Improving a minibinder against a Kaistella DUF892 family protein

The starting design is a 65-residue minibinder whose three helices lie against a mostly helical surface of its target, a DUF892 family protein from Kaistella. Every structure and every effect on binding described here is computed, not measured.

Target sequence: MKNIEKTLIGIQSTEILQSKSLLNSFFIQSLQEMFYAENVLAQEFAGLKNQIISSDLENTIGIHFAIHLKHKERLEKIFQLINVSNSSTICSSFNALLSEGKNQLSVFSDDHSNWEIALILVSQKLTHYKIASYGGLAHLAIKLNHYKAATLLAFSVQEEEDYISNNLNGVIDRFMASRFLSSNN

Starting binder: MIRRALASRRDRAFFRRLLRFVRQNPDPRNRRYTRWLRRAFRDSVDDDGVFDYDAFEDMVDEFDD

A model of the two together, with the target as the first chain:
Amino acid sequence: MKNIEKTLIGIQSTEILQSKSLLNSFFIQSLQEMFYAENVLAQEFAGLKNQIISSDLENTIGIHFAIHLKHKERLEKIFQLINVSNSSTICSSFNALLSEGKNQLSVFSDDHSNWEIALILVSQKLTHYKIASYGGLAHLAIKLNHYKAATLLAFSVQEEEDYISNNLNGVIDRFMASRFLSSNN
Amino acid sequence: MIRRALASRRDRAFFRRLLRFVRQNPDPRNRRYTRWLRRAFRDSVDDDGVFDYDAFEDMVDEFDD
């Protein structure tokens, strides 16, 4: 084997190491963006509870608030597992999604019945954002040999999916039925 | 004679999906971890077939890498 071949093998190994390093950095930044999103969600939900009149919706949103706190704590465990400091990074896509949601709610500032329906639909979008984000990160964690972190991320996906099927879908159906029936009389 | 109840279809499907995710990586340490996951799931299901999700997460946290 000539020195040229050893050099080419070394170059290829260096490129593989750089590619994994960049992917790991992307993984860490993406986790920090989700940590930002969870902190913002906790703050927004704390202020939001005082605006909800329906006890059914207040209970449903309260369950989701507890889920956000659990997912924030779980991200802190993940940072510890991968030896990264607990820090957040601004997430532009989440901020845009949240800003759009607030604008949509403001349309119904004088129509509280429809305001609560709009809140449910905004919550549905936010839930699916978390499912997509944590699901992608779980796959990436597996590729990066962070298999405990991948397990914890999969738990967060499962909990958001369960929230949709056990809580959010039911309140959507009940609100559409009661609010529509009242309008059609 | 006491019969062991199986975990629900939904809980078993969740675990199989999780295990499939973890097994995508062929690292030998992952094989030891997947053996732990199977034990953790089994031990988190009580005699009535009720899956204790929080106990399962705690057992995942206990795995020594």
């Amino acid at each position: 084997m000539k020195n040229i071949e050893k050099t080419l093998i070394g170059i290829q190994s260096t490129e593989i190491l750089q590619s994994k390093s960049l992917l790991n950095s992307f993984f860490i930044q993406s986790l920090q963006e989700m940590f930002y999103a969870e902190n913002v969600l906790a703050q927004e939900f704390a202020g939001l509870k005082n605006q909800i009149i329906s006890s059914d919706l207040e209970n449903t949103i309260g369950i989701h608030f507890a889920i956000h706190l659990k997912h924030k704590e779980r991200l802190e465990k993940i940072f510890q597992l991968i030896n990264v400091s607990n820090s957040s990074t601004i997430c532009s896509s989440f901020n845009a999604l949240l800003s759009e949601g607030k604008n949509q709610l403001s349309v119904f500032s004088d129509d509280h019945s429809n305001w609560e329906i709009a809140l449910i639909l905004v919550s549905q979008k936010l839930t699916h954002y978390k499912i997509a984000s944590y699901g992608g990160l779980a796959h990436l964690a597996i590729k990066l040999n962070h298999y405990k972190a991948a397990t914890l991320l999969a738990f967060s996906v499962q909990e958001e999916e369960d929230y949709i099927s056990n809580n959010l879908n039911g309140v959507i159906d009940r609100f559409m039925a009661s609010r529509f029936l009242s309008s059609n009389n | 004679m006491i019969r062991r109840a199986l975990a629900s279809r939904r809980d078993r499907a969740f675990f199989r999906r999780l295990l499939r995710f973890v097994r995508q990586n062929p690292d030998p340490r992952n094989r030891r971890y997947t053996r732990w996951l199977r034990r953790a799931f089994r031990d988190s299901v009580d005699d009535d077939g009720v899956f204790d999700y929080d106990a399962f997460e705690d057992m995942v946290d206990e795995f020594d890498d």

The binder's first helix lays F14, L18 and F21 across target F155, T151 and H139. Its second meets target Y147, and its third turns acidic side chains toward target K70, R74 and K77. Each round mutates the incumbent, the best binder so far, and only improvements are carried forward.

Round 1. Binder N25, in a loop, hydrogen-bonds to target N145 and the backbone of I142. Is the interaction likely to be reinforced by N to R at position 25?

Result: No, it is likely to be badly undermined. The arginine reaches the backbone of target K143, but loses the original bonds and sits near target K20, which probably repels it.

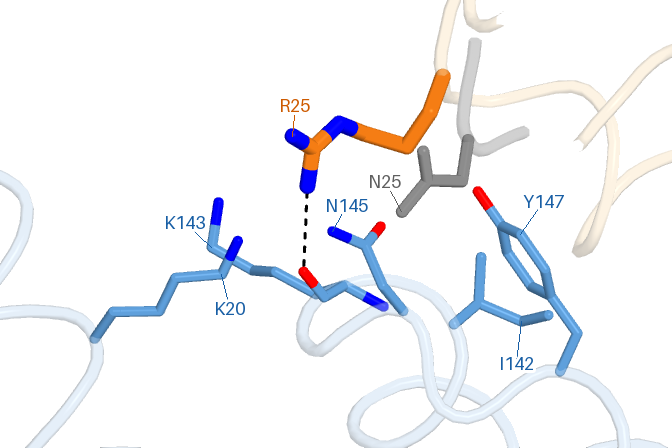
N to R at position 25 near target K20 and K143, with the old side chain gray, the new one orange and target residues blue. Throughout, dashed lines are the polar contacts of just the one model drawn; the text follows the consensus of the predictions, so the two can differ.

Round 2. Does N to D at position 25, replacing the same link to target I142 and N145, damage binding?

Result: It doesn't; predicted binding improves, and this becomes the incumbent. The aspartate hydrogen-bonds to target N145 and Y147 and rests against that tyrosine, while binder Q24 meets target I142. Both mutations at this position suggest that the nearby target lysines favor a negative charge.

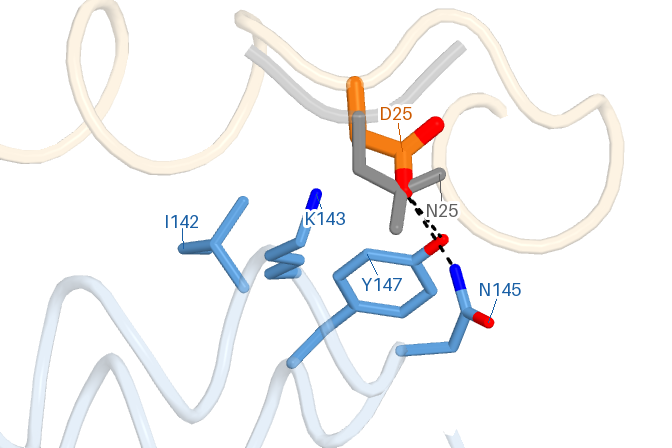
N to D at position 25, beside target N145 and Y147.

Round 3. Binder Y33, in the second helix, touches target Y147 and K148 and hydrogen-bonds to T151. Does the variant with Y to F at position 33 bind more tightly than the incumbent?

Result: No, computed binding is essentially unchanged. The ring keeps only its contact with target Y147, so the hydroxyl's bond seems to contribute little.

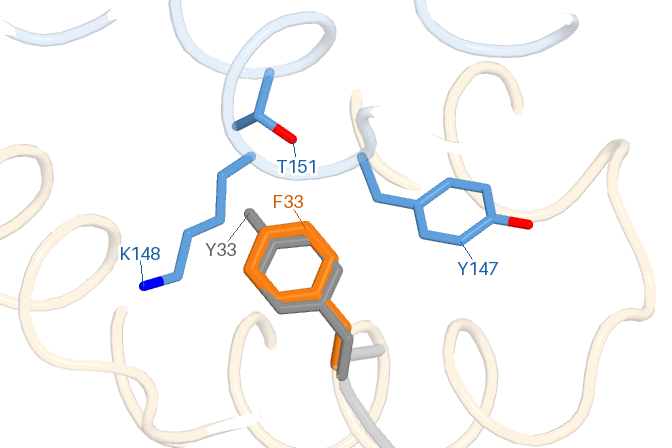
Y to F at position 33, with target Y147, K148 and T151.

Round 4. In the third helix, binder Y53 contacts target F155 and E159, and binder V60 contacts target K148 and T151. Is Y to R at position 53, together with V to I at position 60, an improvement or a regression?

Result: A predicted improvement, and both are kept. R53 forms a salt bridge with target D162, and I60 fits against target K148, T151 and F155. Charge pairing and fuller packing could each help, but neither is tested alone.

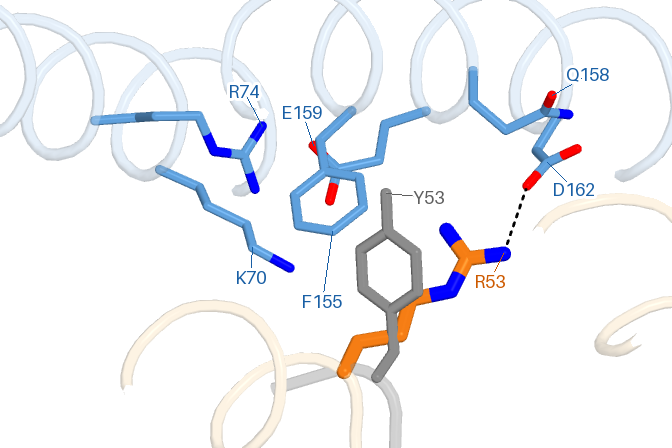
Y to R at position 53, near target F155, E159 and D162.

Round 5. Binder D61, late in the third helix, forms a salt bridge with target K77 and a backbone hydrogen bond to K148. Is D to I at position 61 likely to reinforce the interaction?

Result: Yes, it is likely reinforced, and I61 joins the incumbent. The backbone bond survives, and the isoleucine lies against target K77 and L81. Nonpolar contact here apparently outweighs the lost charge pair.

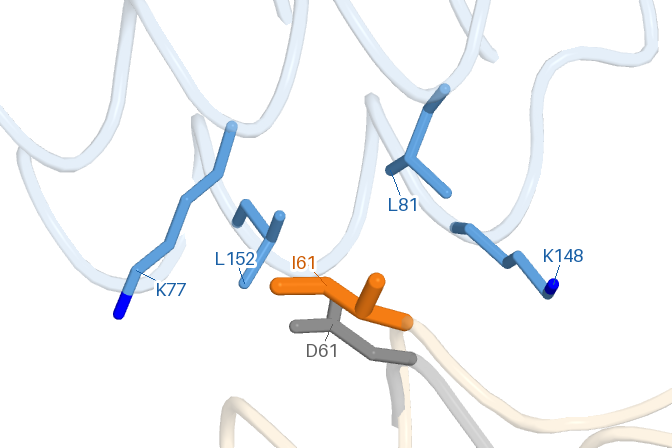
D to I at position 61, with target K77, L81 and K148.

Round 6. Binder D58, on the same helix, also pairs with target K77. Does D to E at position 58 damage binding?

Result: It doesn't; modelled binding is stable, and D58 stays. Glutamate makes the same salt bridge, which may explain the tie, although binder D54 loses its bridge to target K70.

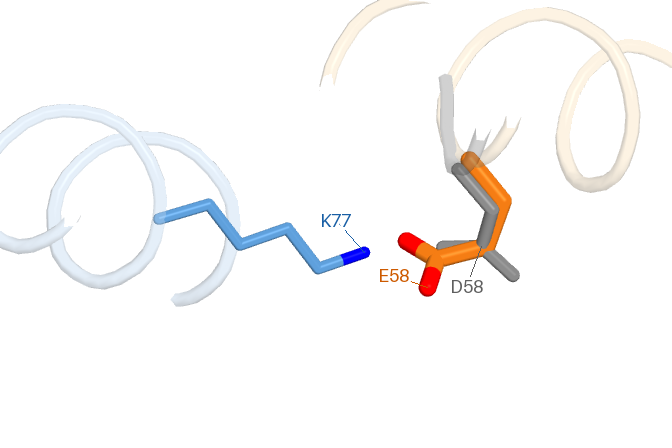
D to E at position 58, beside target K77.

Round 7. In the first helix, binder R10 grazes target N166, while binder F21 nestles among target A138, H139, I142 and A154. Do R to S at position 10 and F to M at position 21 together tighten binding?

Result: No; binding is predicted to be weaker. S10 has no lasting contact, and M21 trades target A154 for A150. A flexible chain may fill this site less well than a ring, but the serine could share the blame.

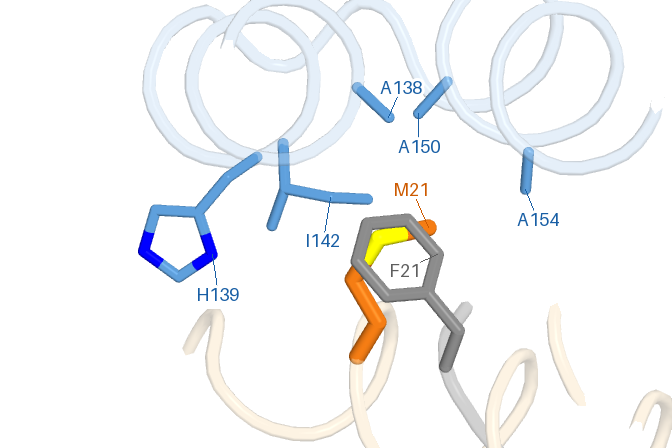
F to M at position 21, among target A138, H139, I142, A150 and A154.

Round 8. Binder N30, in the second helix, leans on target Y147. Is N to S at position 30 an improvement or a regression?

Result: A predicted regression. Serine still touches target Y147, so the local contact does not explain the loss, though some first-helix contacts also slip.

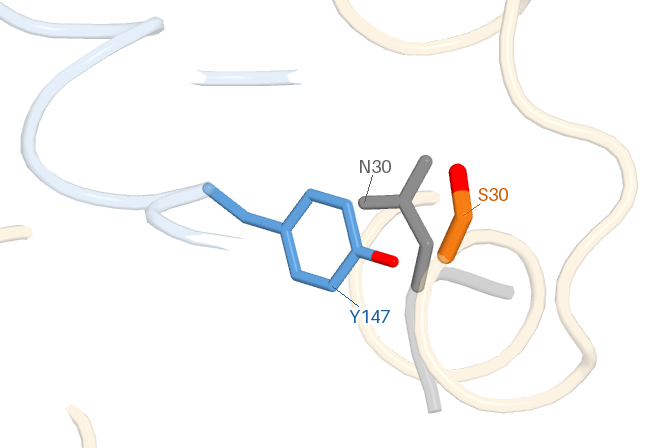
N to S at position 30, next to target Y147.

Round 9. Binder E57, in the third helix, forms salt bridges with target K70, R74 and K77 and touches L152. Is the interaction likely to be reinforced by E to I at position 57?

Result: No, it is likely undermined. Isoleucine contacts target L152 and F155, which apparently cannot make up for removing an acid from this basic cluster.

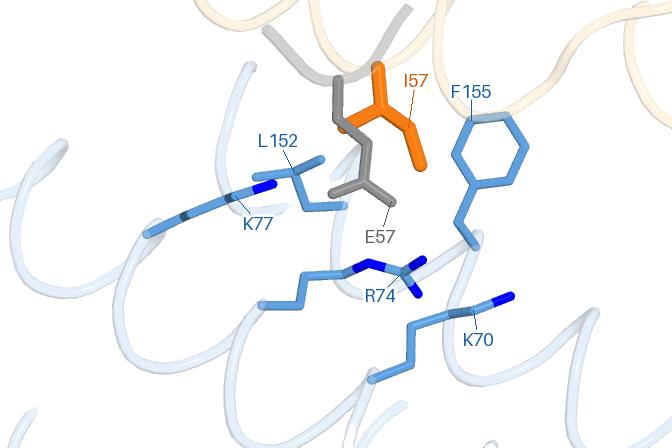
E to I at position 57, with target K70, R74, K77, L152 and F155.

Round 10. Binder L18, in the first helix, sits against target T151, A154 and F155. Does L to A at position 18 damage binding?

Result: It does; predicted binding suffers greatly. Alanine still touches target T151 and F155 but no longer reaches A154, probably leaving a hollow in the middle of the interface.

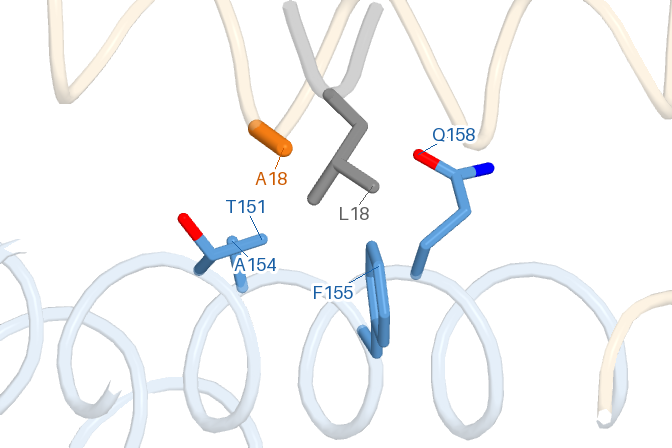
L to A at position 18, facing target T151, A154 and F155.

Round 11. Neighboring binder R17 lies along target Q158 and pairs with D162. Does the variant with R to V at position 17 bind more tightly than the incumbent?

Result: No; computed binding is weaker. Valine makes no sustained contact with the target. Binder R10 takes over the bridge to target D162, but that seems an inadequate substitute.

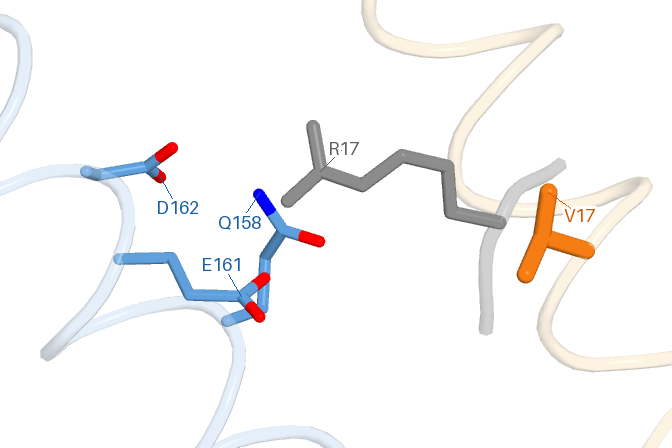
R to V at position 17, near target Q158, E161 and D162.

Round 12. Return to binder N30 and its contact with target Y147. Is N to W at position 30 an improvement or a regression?

Result: A modelled regression. Tryptophan touches target I142, N145 and Y147 and hydrogen-bonds to N145, but binder D25 loses its hold on target Y147. The ring may gain its contacts at a neighbor's expense.

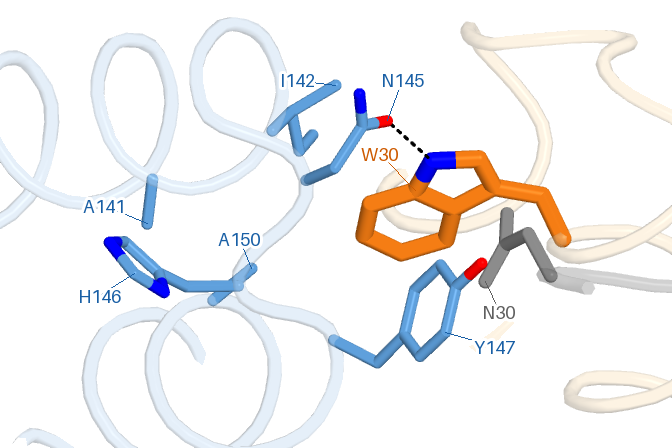
N to W at position 30, with target I142, N145 and Y147.

Round 13. Binder R17 still engages target Q158 and D162. Is R to Y at position 17 likely to reinforce the interaction?

Result: No, it is likely to be severely undermined. Like valine, tyrosine finds no stable partner, suggesting that arginine's reach and charge matter. The contacts do not show why tyrosine costs more.

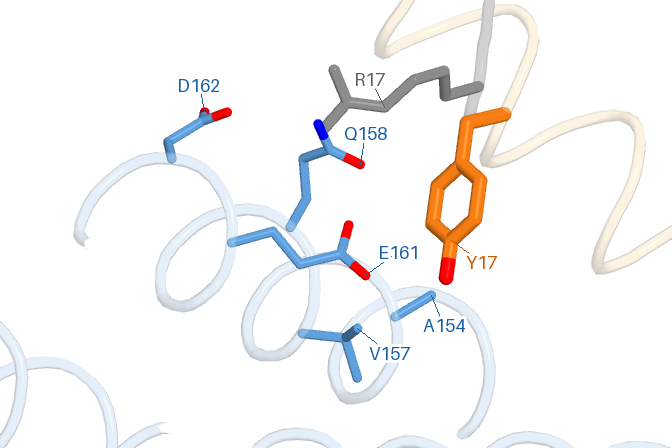
R to Y at position 17, near target Q158, E161 and D162.

Round 14. Binder F51, in a loop, only brushes target F155, while binder E57 pairs with target K70, R74 and K77. Do F to N at position 51 and E to R at position 57 together damage binding?

Result: They do; expected binding falls sharply. N51 has no persistent contact, and R57 puts a positive charge beside target R74. Lost salt bridges and repulsion are plausible causes, though the effect of N51 cannot be separated.

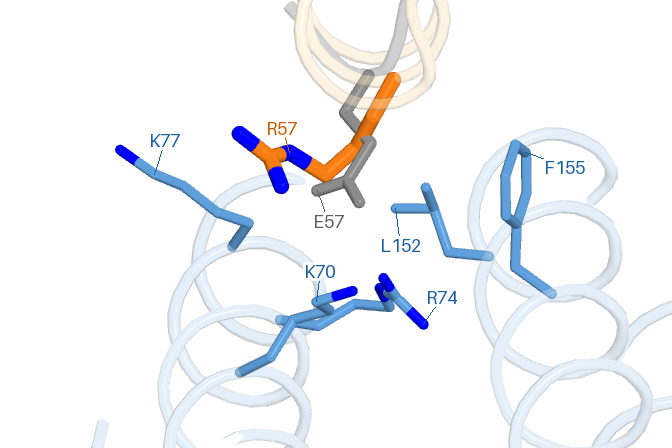
E to R at position 57, facing target K70, R74 and K77.

Round 15. Binder D27, in a loop, makes glancing contact with target Y147. Does D to Y at position 27 give tighter binding?

Result: No, predicted binding is about the same. The tyrosine meets target N145 while binder D25 lets go of target Y147, so gains and losses may cancel.

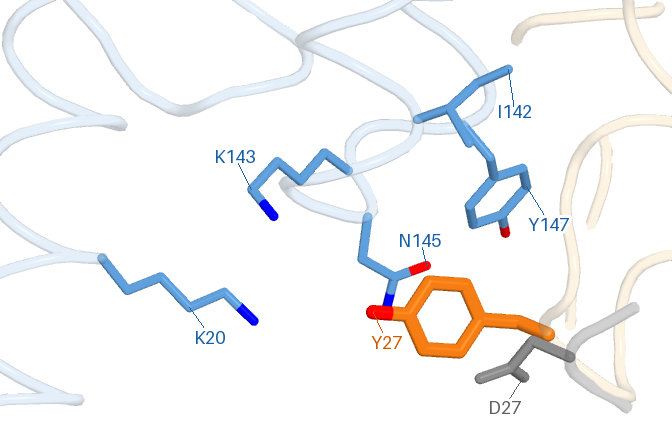
D to Y at position 27, near target N145 and Y147.

Round 16. Binder D54, in the third helix, forms a salt bridge with target K70. Is D to E at position 54 an improvement or a regression?

Result: Neither; it is predicted to perform on par. The bridge persists, suggesting that either length of acid serves.

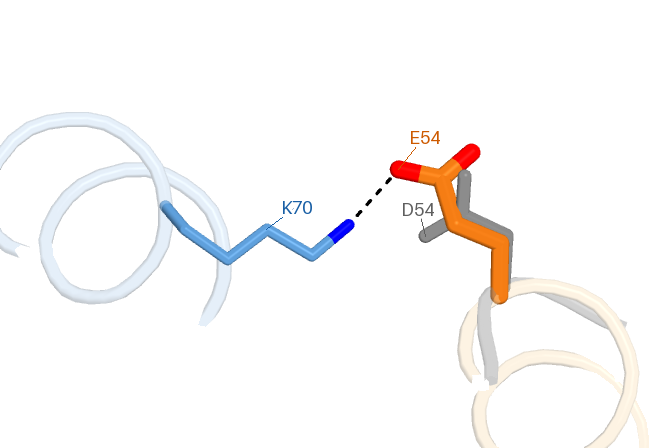
D to E at position 54, beside target K70.

Round 17. Binder L37, in the second helix, rests on target T151. Is the interaction likely to be reinforced by L to W at position 37?

Result: No, it is likely to be greatly undermined. Tryptophan scarcely meets target T151, and binder F14 loses contacts with target F155, Q158 and E159. The bulky ring probably disturbs how the helices sit.

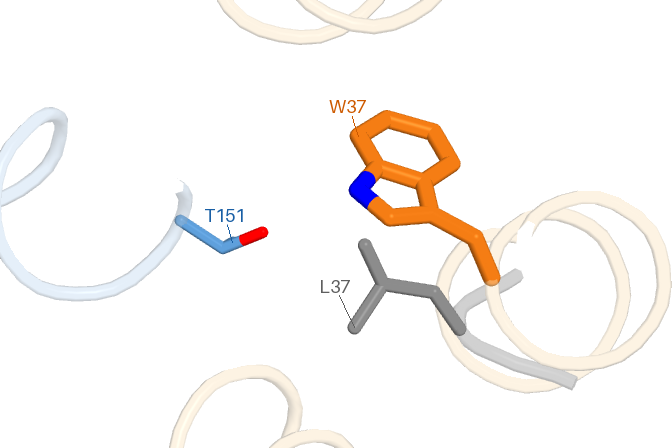
L to W at position 37, next to target T151.

Round 18. Binder I61 touches target K77 and L81. Does I to V at position 61 damage binding?

Result: It doesn't; computed binding holds steady, and I61 stays. Valine keeps the contact with target K77 and the backbone bond to K148, so reaching L81 appears dispensable.

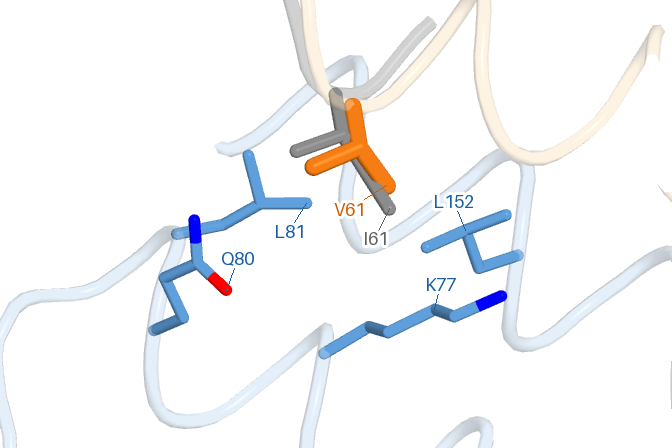
I to V at position 61, with target K77 and L81.

The best design is the incumbent from round 5, predicted to bind far better than the start, with a confidently modelled interface. It carries N to D at position 25, Y to R at position 53, V to I at position 60 and D to I at position 61.

Final binder: MIRRALASRRDRAFFRRLLRFVRQDPDPRNRRYTRWLRRAFRDSVDDDGVFDRDAFEDMIIEFDD

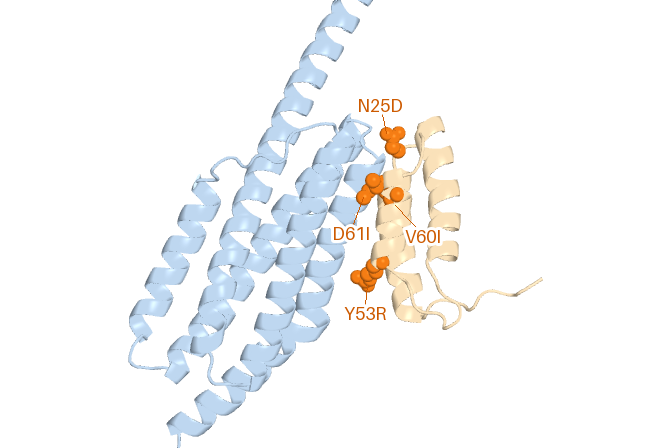
The final complex, with the target pale blue, the binder pale orange and side chains that differ from the start as orange spheres.

The predictions favor a nonpolar center, with binder F14, L18, F21, L37 and F56 covering the target surface around I142, T151, A154 and F155. Size matters there: both shrinking L18 to alanine and enlarging L37 to tryptophan carry large predicted costs.

Around that center they favor complementary charges: binder R17 for target D162, binder E57 for target K70, R74 and K77, either acid at binder positions 54 and 58, and aspartate at 25 beside target Y147. Binder position 61 does better with a branched nonpolar side chain than with aspartate. Binder R53, which ends up paired with target E159, and binder I60 are supported only as a pair. The predictions argue against arginine at binder position 25, against removing the charge at 17 or 57, and against replacing N30 with either small serine or bulky tryptophan.